# Side-chain substitutions in a nanobody against an oomycete dynein light chain

The target was a dynein light chain from Oomycota, possibly a single domain of the full protein. The site lay mainly on its helices, with neighboring loops and strands at the edges.

Target sequence: MSKAVKKDDVTVGALRIVHKDSSKEMEDLIVNSATNALKAYYKGEKNHFTEVAQQIKKELEDANDGCWHVVVGKSFGSFVTHEVKKMVYFFLGQIGFLVFRHG

Starting nanobody: EVQLAESGGGLVEPGGSLRLSCAASGRTSSIRAMGWGRQAPGKQRELVATISSDGSPFYVDSVKGRFTISRDNAKNTVYLQMNSLKPEDTAVYYCNALYFFGGGGVSISWGQGTQVTVSS

Backbone model:
């Protein structure tokens, strides 16, 4: 690629939904939150995936949507209970996100 | 690439109203959702409201019933009507857009922000 990428145009990679039980509005909120947090990580404003997960969790809970749980990593297995219409499992590029509400 | 320009901020007394506007330009057909965030001095930016491409809104609890997000798809513009403003609403308000980027990538753009100050 010959074009320079502007500092604020950092892409987080392709979105791939693996599994979901979510409304469109909730999915859009979750993907917006995750994209923003991962972009901050790639810009060096965050140094650990725990910080990425923490930002997503905080943003969803500030919206007063109950207890949210967030897992971020390149590879993980999971088996969780979640509330109806409150779970998305997806990738942004090589980074996986399991985001769900339970409790 | 999507560029965003906010306007409509200002100084207002508690209980007052303001209407923010955010005009999107560039690759606007790739926009999946738009929204507003705000950042008070010394705090992290927080989400305020979002609106999906079909017009379905979402609000954080602190603004429900006071703020209304809407969009005009013909103008690629999103609005935030802010009523019953409180000193706690004082912040720089930023528009954002979640959009698909070339090669299947996803990104988010933020505008430059517009100051809202609620003070007696």
């Amino acid at each position: 690629m010959s074009k320079a990428v502007k500092k604020d145009d950092v892409t987080v990679g392709a979105l791939r939904i693996v599994h979901k039980d979510s409304s469109k509005e909730m999915e859009d909120l979750i993907v917006n939150s995750a994209t923003n947090a991962l972009k901050a990580y790639y810009k060096g404003e965050k140094n650990h995936f725990t910080e990425v997960a923490q930002q997503i969790k905080k943003e969803l809970e500030d919206a007063n949507d109950g207890c949210w749980h967030v897992v971020v990593g390149k590879s993980f297995g999971s088996f969780v209970t979640h509330e109806v219409k409150k779970m998305v499992y997806f990738f942004l590029g090589q980074i996986g996100f399991l985001v769900f509400r339970h409790g | 690439e999507v560029q965003l320009a906010e306007s409509g901020g200002g100084l207002v007394e508690p209980g007052g109203s303001l209407r923010l506007s955010c005009a999107a330009s560039g690759r606007t057909s790739s926009i999946r959702a738009m929204g507003w965030g705000r950042q008070a001095p010394g705090k992290q930016r927080e989400l305020v409201a979002t609106i999906s491409s079909d017009g379905s809104p979402f609000y954080v609890d602190s603004v429900k019933g006071r703020f209304t997000i809407s969009r005009d798809n013909a103008k690629n513009t999103v609005y935030l009507q802010m009523n019953s403003l409180k000193p706690e609403d004082t912040a720089v308000y930023y528009c954002n857009a979640l959009y698909f980027f070339g090669g299947g990538g996803v990104s988010i753009s933020w505008g430059q922000g517009t100051q809202v100050t609620v003070s007696s």

All structures and effects on binding described here came from computation rather than laboratory measurement. Numbering runs sequentially along each chain, not by an antibody scheme. Every substitution was made in the binder, and each step was compared with the baseline, the best design up to that point.

## 1. F58W/I108Y

F58 in CDR2 packed on target L29 and A63. I108 in CDR3 lay against target T35 and N36, and its backbone hydrogen-bonded to target K39. With F58W/I108Y, the binder was predicted to hold the target much less firmly. No reliable pose emerged, so crowding by either larger ring remained only a possibility.

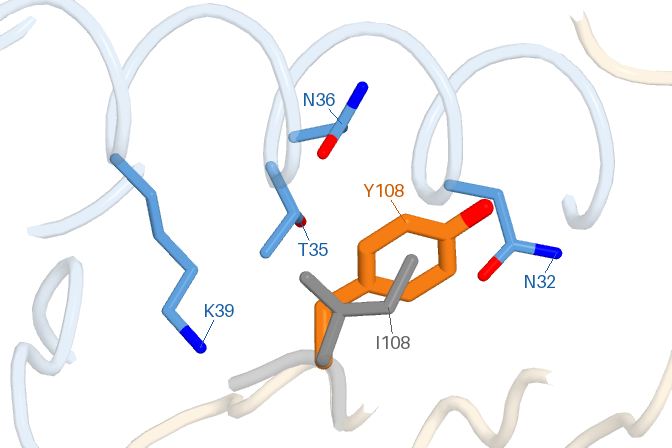
I108Y near target N32, T35, N36 and K39, with the old side chain gray, the new one orange and target residues blue. In every panel, a dashed line is a polar contact in that particular model; the text goes by what most predictions agree on, which may be fewer bonds.

## 2. S53G/N96I

S53 in CDR2 only grazed target K24, and N96 in CDR3 only grazed target N32. The S53G/N96I variant was a much weaker predicted binder than the baseline. Its placement was uncertain, and such faint original contacts did not explain the loss.

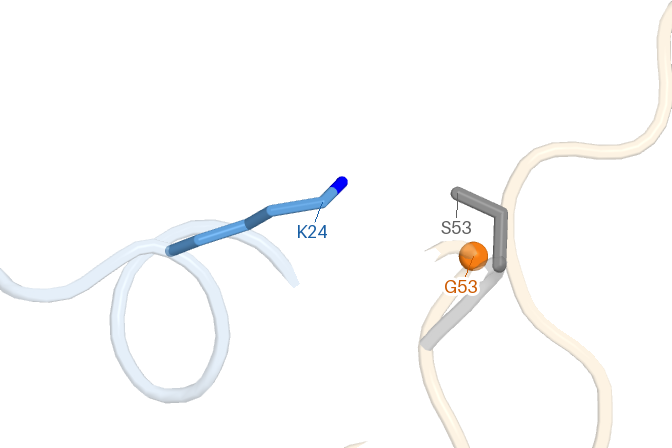
S53G near target K24, with the variant laid onto the earlier design's pose.

## 3. L98F

L98 in CDR3 rested on target V31, N32 and T35. L98F left the predicted hold far looser. The variant found no dependable pose, suggesting that this version of the binder could not seat a rigid ring there.

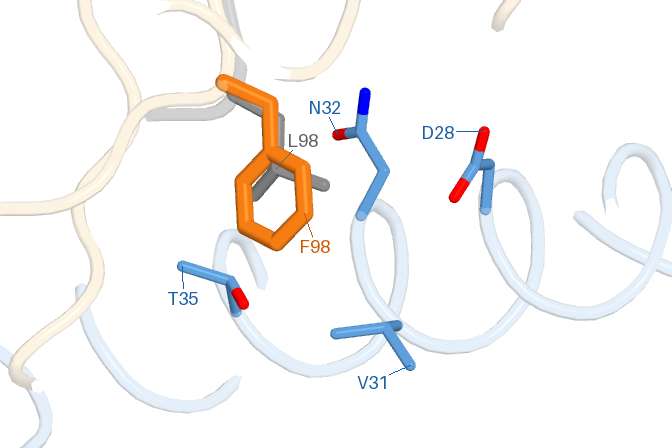
L98F near target D28, V31, N32 and T35.

## 4. S53Y/L98M

S53, at the fringe of target K24, changed together with L98, on target V31, N32 and T35. With S53Y/L98M, the binder was expected to hold the target less firmly. The pose was again unresolved, and the two effects could not be separated.

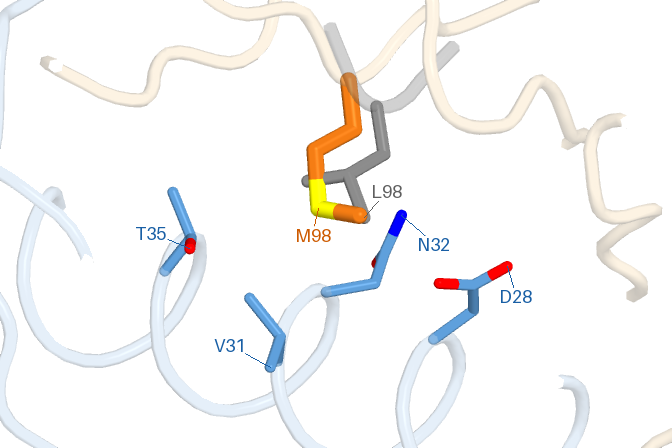
L98M near target D28, V31, N32 and T35.

## 5. S52Y/I108M

S52 in CDR2 hydrogen-bonded to target D28, while I108 packed on target T35 and N36. The S52Y/I108M variant was modelled as a much weaker binder. It could not be placed reliably. Tyrosine may have been too bulky for the serine's position, though methionine could also have contributed.

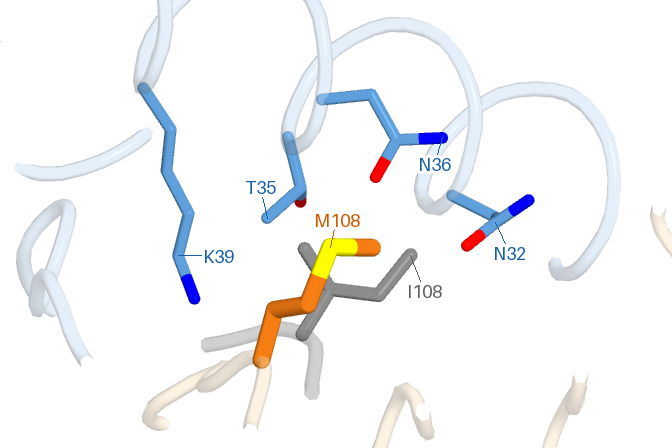
I108M near target N32, T35, N36 and K39.

## 6. F58M

The ring of F58 lay on target L29 and A63. F58M left the predicted hold far tighter and became the baseline. M58 packed on target E25, M26 and L29. Nearby, binder V60 gained packing on target D62, binder D61 formed a backbone hydrogen bond with that residue, and binder K64 bonded to the backbone of target A63. Flexible methionine probably fitted the helical surface better than a ring, letting the adjacent framework settle closer.

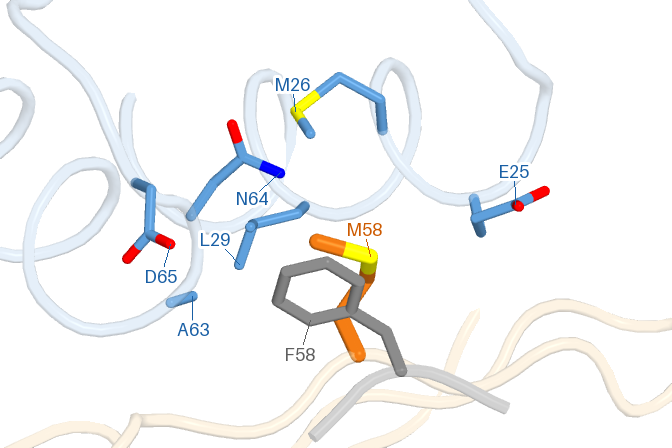
F58M near target E25, M26, L29 and A63.

## 7. A33L

A33 in CDR1 packed on target D28. With A33L, the binder was predicted to hold the target about as firmly, and the baseline stayed. L33 reached target N32 as well, but binder S52 lost its contacts with target K24 and D28, and binder L47 left target L29. The gains and losses may have cancelled.

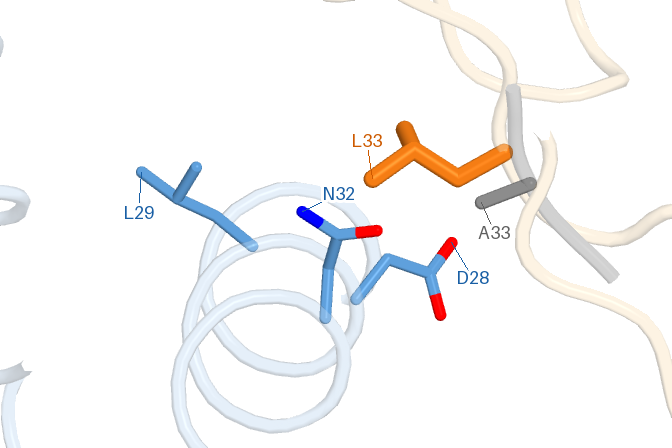
A33L near target D28, L29 and N32.

## 8. D54Q/I108S

D54 in CDR2 packed on target K24, and I108 on target T35 and N36. The D54Q/I108S variant was a weaker predicted binder than the baseline. S108 hydrogen-bonded to target N36 and kept the backbone bond to target K39, but Q54 made no steady contact. Binder A33, L47 and S52 also lost packing. Removing a negative charge near target K24 may have cost more than the new bond returned.

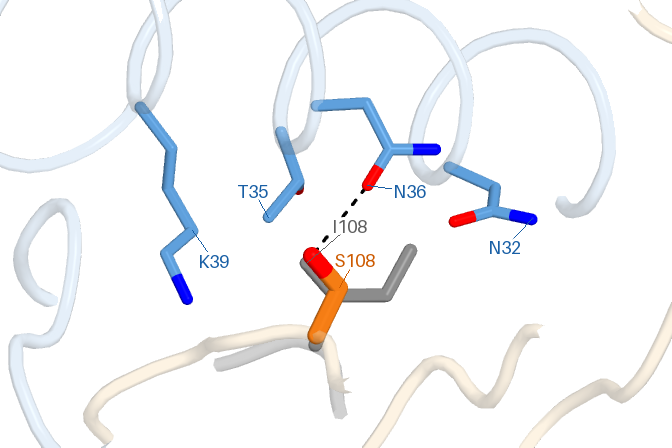
I108S near target N32, T35, N36 and K39.

## 9. G105P/I108Q

G105 in CDR3 brushed target T11, G13 and A14, while I108 lay on target T35 and N36. G105P/I108Q left the computed hold looser. P105 packed on target G13, and Q108 added hydrogen bonds to target N32. Farther away, binder L47 lost target L29 and E59, and binder M58 lost target M26. The local gains may have shifted the binder at the expense of packing elsewhere.

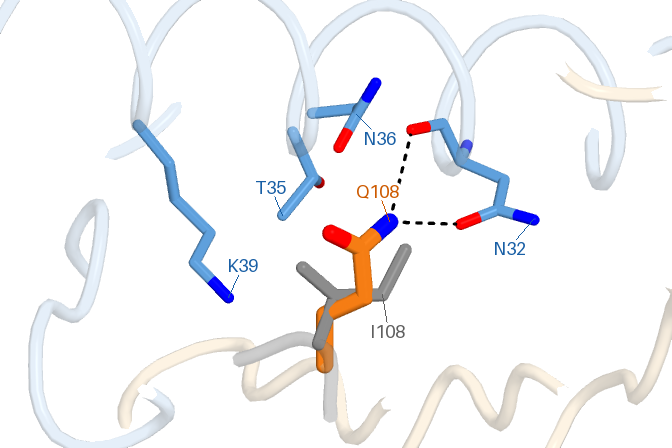
I108Q near target N32, T35, N36 and K39.

## 10. R32H

R32 in CDR1 formed salt bridges with target E27 and D28. With R32H, the modelled binder held the target about as firmly, and the substitution was not kept. H32 hydrogen-bonded to target D28, suggesting that a polar contact could stand in for the charge pairing.

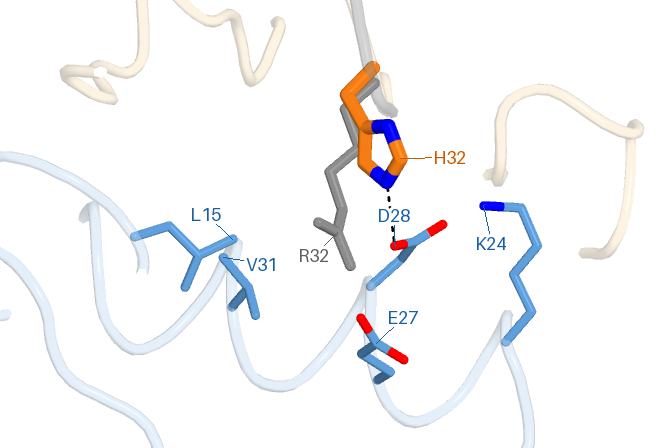
R32H near target K24, E27, D28 and V31.

## 11. S52H/S56L

S52 packed on target K24 and bonded to target D28, and S56, also in CDR2, touched target E25. The S52H/S56L variant was predicted to be a much weaker binder. The new residues retained those contacts, but binder L47, D54 and K64 lost their contacts with target L29, K24 and A63, respectively. Added bulk may have pushed CDR2 and its surroundings outward.

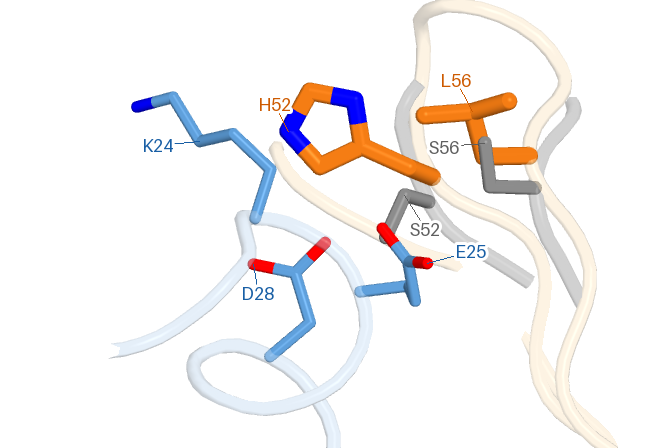
S52H/S56L near target K24, E25 and D28.

## 12. S107D/I108S

S107 in CDR3 hydrogen-bonded to the backbone of target V10, beside I108 on target T35 and N36. S107D/I108S left the predicted hold tighter, and both substitutions entered the baseline. D107 formed a salt bridge with target K39. S108 hydrogen-bonded to target N32 and N36, packed on target T35 and kept the backbone bond to target K39. An acid and a small hydroxyl plausibly complemented this patch of lysine and asparagines. Since I108S had also appeared in the unfavorable pair of step 8, serine alone could not be credited.

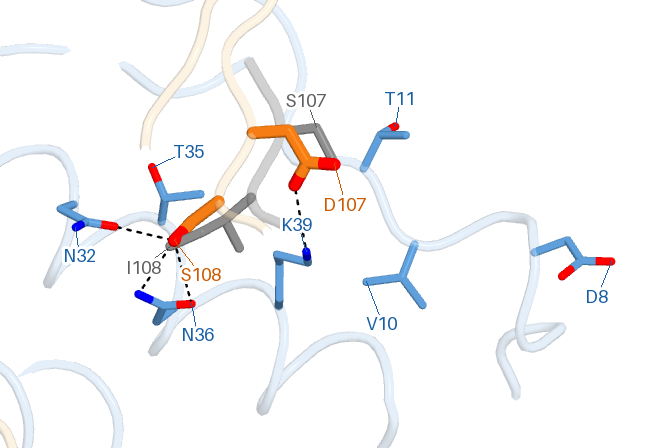
S107D/I108S near target V10, N32, T35, N36 and K39.

## 13. S56Y/S108L

S56 touched target E25, and S108 bonded to target N32 and N36. With S56Y/S108L, the binder was expected to hold the target less firmly. Y56 still packed on target E25, and L108 lay on target T35 and N36, but leucine could not make serine's side-chain hydrogen bonds. That loss was a plausible cause, although tyrosine may have shared responsibility.

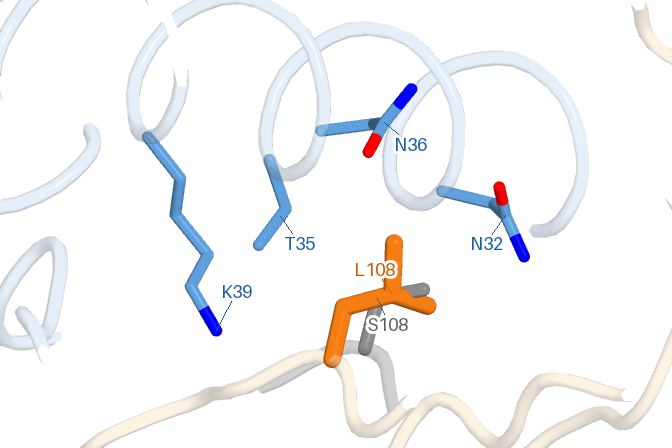
S108L near target N32, T35, N36 and K39.

## 14. A33L/L98F

A33 touched target D28, and L98 packed on target V31 and N32. The A33L/L98F variant was a stronger predicted binder and became the baseline. L33 covered target D28 and N32, and F98 spanned target D28, V31 and N32. Binder M58 gained target A63, while binder R32 lost its salt bridge to target E27 and binder S52 its bond to target D28.

On earlier baselines, A33L alone had been neutral and L98F alone strongly unfavorable. The two may have packed cooperatively, or the substitutions adopted in between may have made room for the ring.

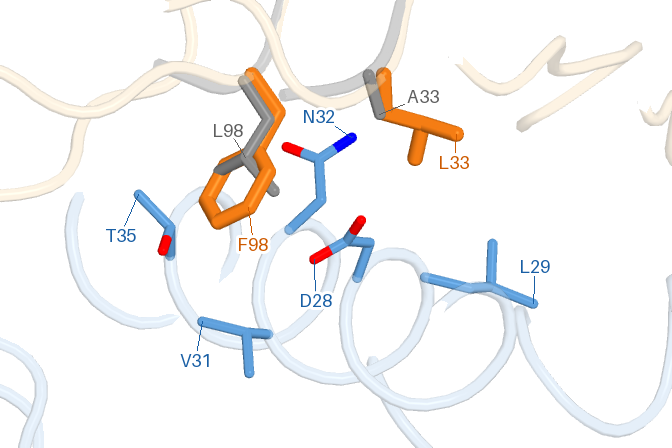
A33L/L98F near target D28, V31, N32 and T35.

## 15. R32N/S108T

R32 formed a salt bridge with target D28 and sat near the like charge of target K24. S108 bonded to target N32 and N36. R32N/S108T left the modelled hold far looser. The binder adopted a different pose, with N32 against target V18 and T108 bonded to target Y89. Disturbing both polar anchors together may have destabilized the earlier arrangement.

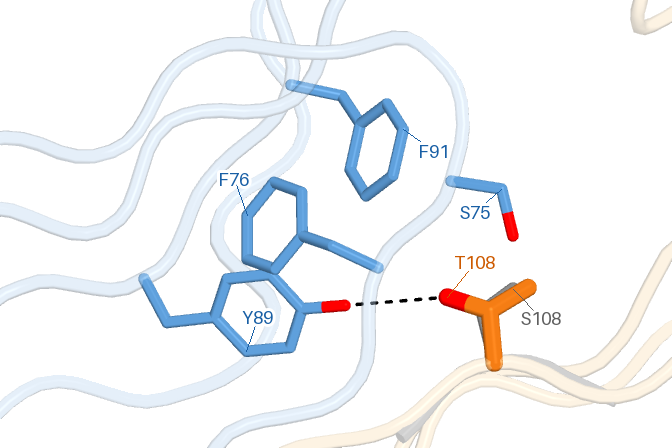
S108T near target S75, F76, Y89 and F91, with the old binder laid onto the new pose.

## 16. V106F

V106 in CDR3 packed on target L15. With V106F, the binder was predicted to hold the target less firmly. F106 spread over target V12, A14, L15, T35 and L92, but binder G104 lost its backbone hydrogen bond with target L15, and binder S108 lost its packing on target T35. The ring probably gained its contacts by displacing the loop.

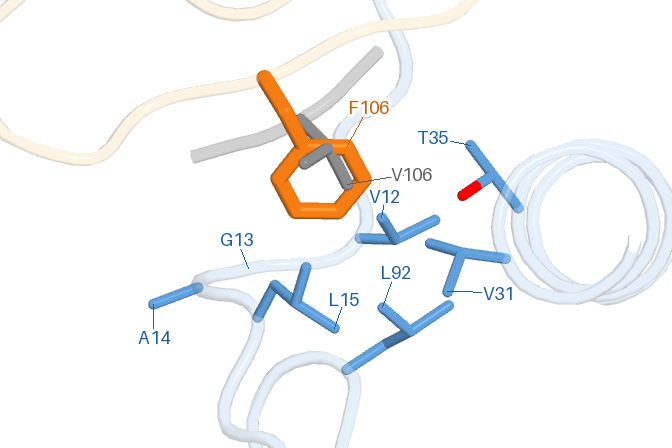
V106F near target V12, A14, L15, T35 and L92.

## 17. T50I/S108F

T50 in CDR2 skimmed target L29, while S108 bonded to target N32 and N36. The T50I/S108F variant was a much weaker binder in the prediction. I50 packed on target L29, and F108 lay on the asparagines without serine's hydrogen bonds. Binder N96 also lost its bond to target N32, and binder W110 its packing on target N36. The ring may have disrupted this polar network, though its effect was not isolated.

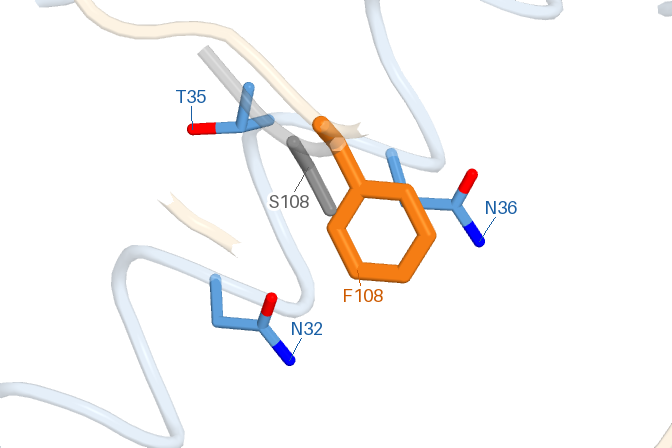
S108F near target N32, T35 and N36.

## 18. F98S/S108P

F98 covered target D28, V31 and N32, and S108 bonded to target N32, N36 and, through its backbone, K39. F98S/S108P left the predicted hold far looser. No trustworthy pose resulted. Serine offered little packing surface, and proline lacked both a hydroxyl and a backbone NH, so either could have been responsible.

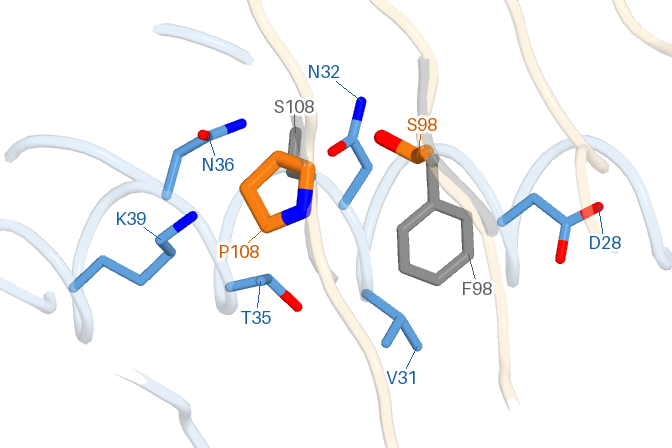
F98S/S108P near target D28, V31, N32, N36 and K39, with the variant laid onto the earlier design's pose.

## 19. Y59V/G105L

Y59 in CDR2 lightly touched target D62 and A63, as G105 did target G13 and A14. With Y59V/G105L, the binder was expected to hold the target about as firmly, and the baseline stayed. V59 remained peripheral, while L105 packed on target G13 and A14. Binder L47 gained target E59 and binder V60 lost target A63, in what appeared to be an even exchange.

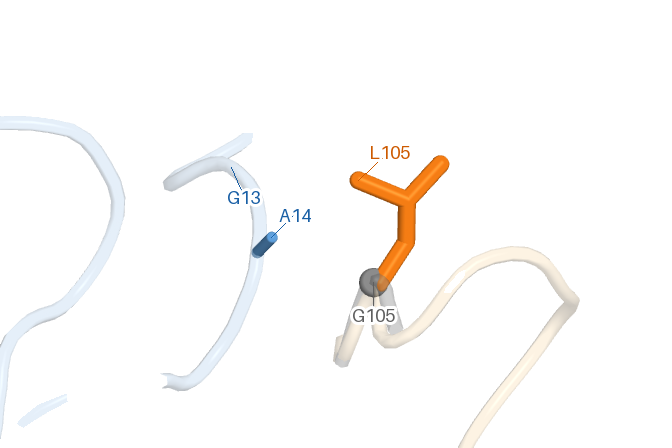
G105L near target G13 and A14.

## The final design and what the predictions favored

The best design came from step 14 and carried A33L/F58M/L98F/S107D/I108S. It was predicted to bind far more strongly than the starting nanobody, with a confidently modelled interface.

Final sequence: EVQLAESGGGLVEPGGSLRLSCAASGRTSSIRLMGWGRQAPGKQRELVATISSDGSPMYVDSVKGRFTISRDNAKNTVYLQMNSLKPEDTAVYYCNAFYFFGGGGVDSSWGQGTQVTVSS

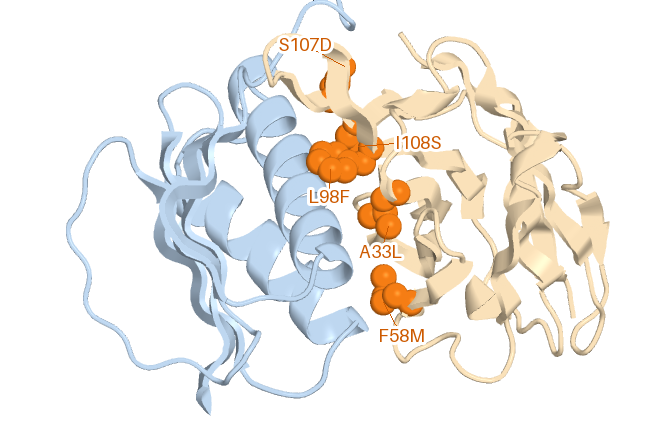
The final complex, with the target pale blue, the binder pale orange and side chains that differ from the start as orange spheres.

The predictions favored hydrophobic cover over target D28, V31 and N32, supplied by binder L33 and F98, although the ring's benefit depended on its context. Flexible methionine at binder position 58, finally resting on target A63, was the only substitution to improve predicted binding by itself. Binder R32 paired with target D28, where histidine had also served on an earlier baseline.

Around target N32, N36 and K39, the favored arrangement was polar: an acid at binder position 107 and serine at 108, supported by hydrogen bonds from binder N96 and W110. At target L15, compact binder V106 packed alongside F100 and left the backbone bond from binder G104 intact.

The predictions argued against a ring at binder position 106. More tentatively, because the evidence came from paired substitutions, they disfavored enlarging binder S52 or S56, removing D54 or replacing S108. Added contacts at one position often brought no benefit when established packing or hydrogen bonds were lost elsewhere.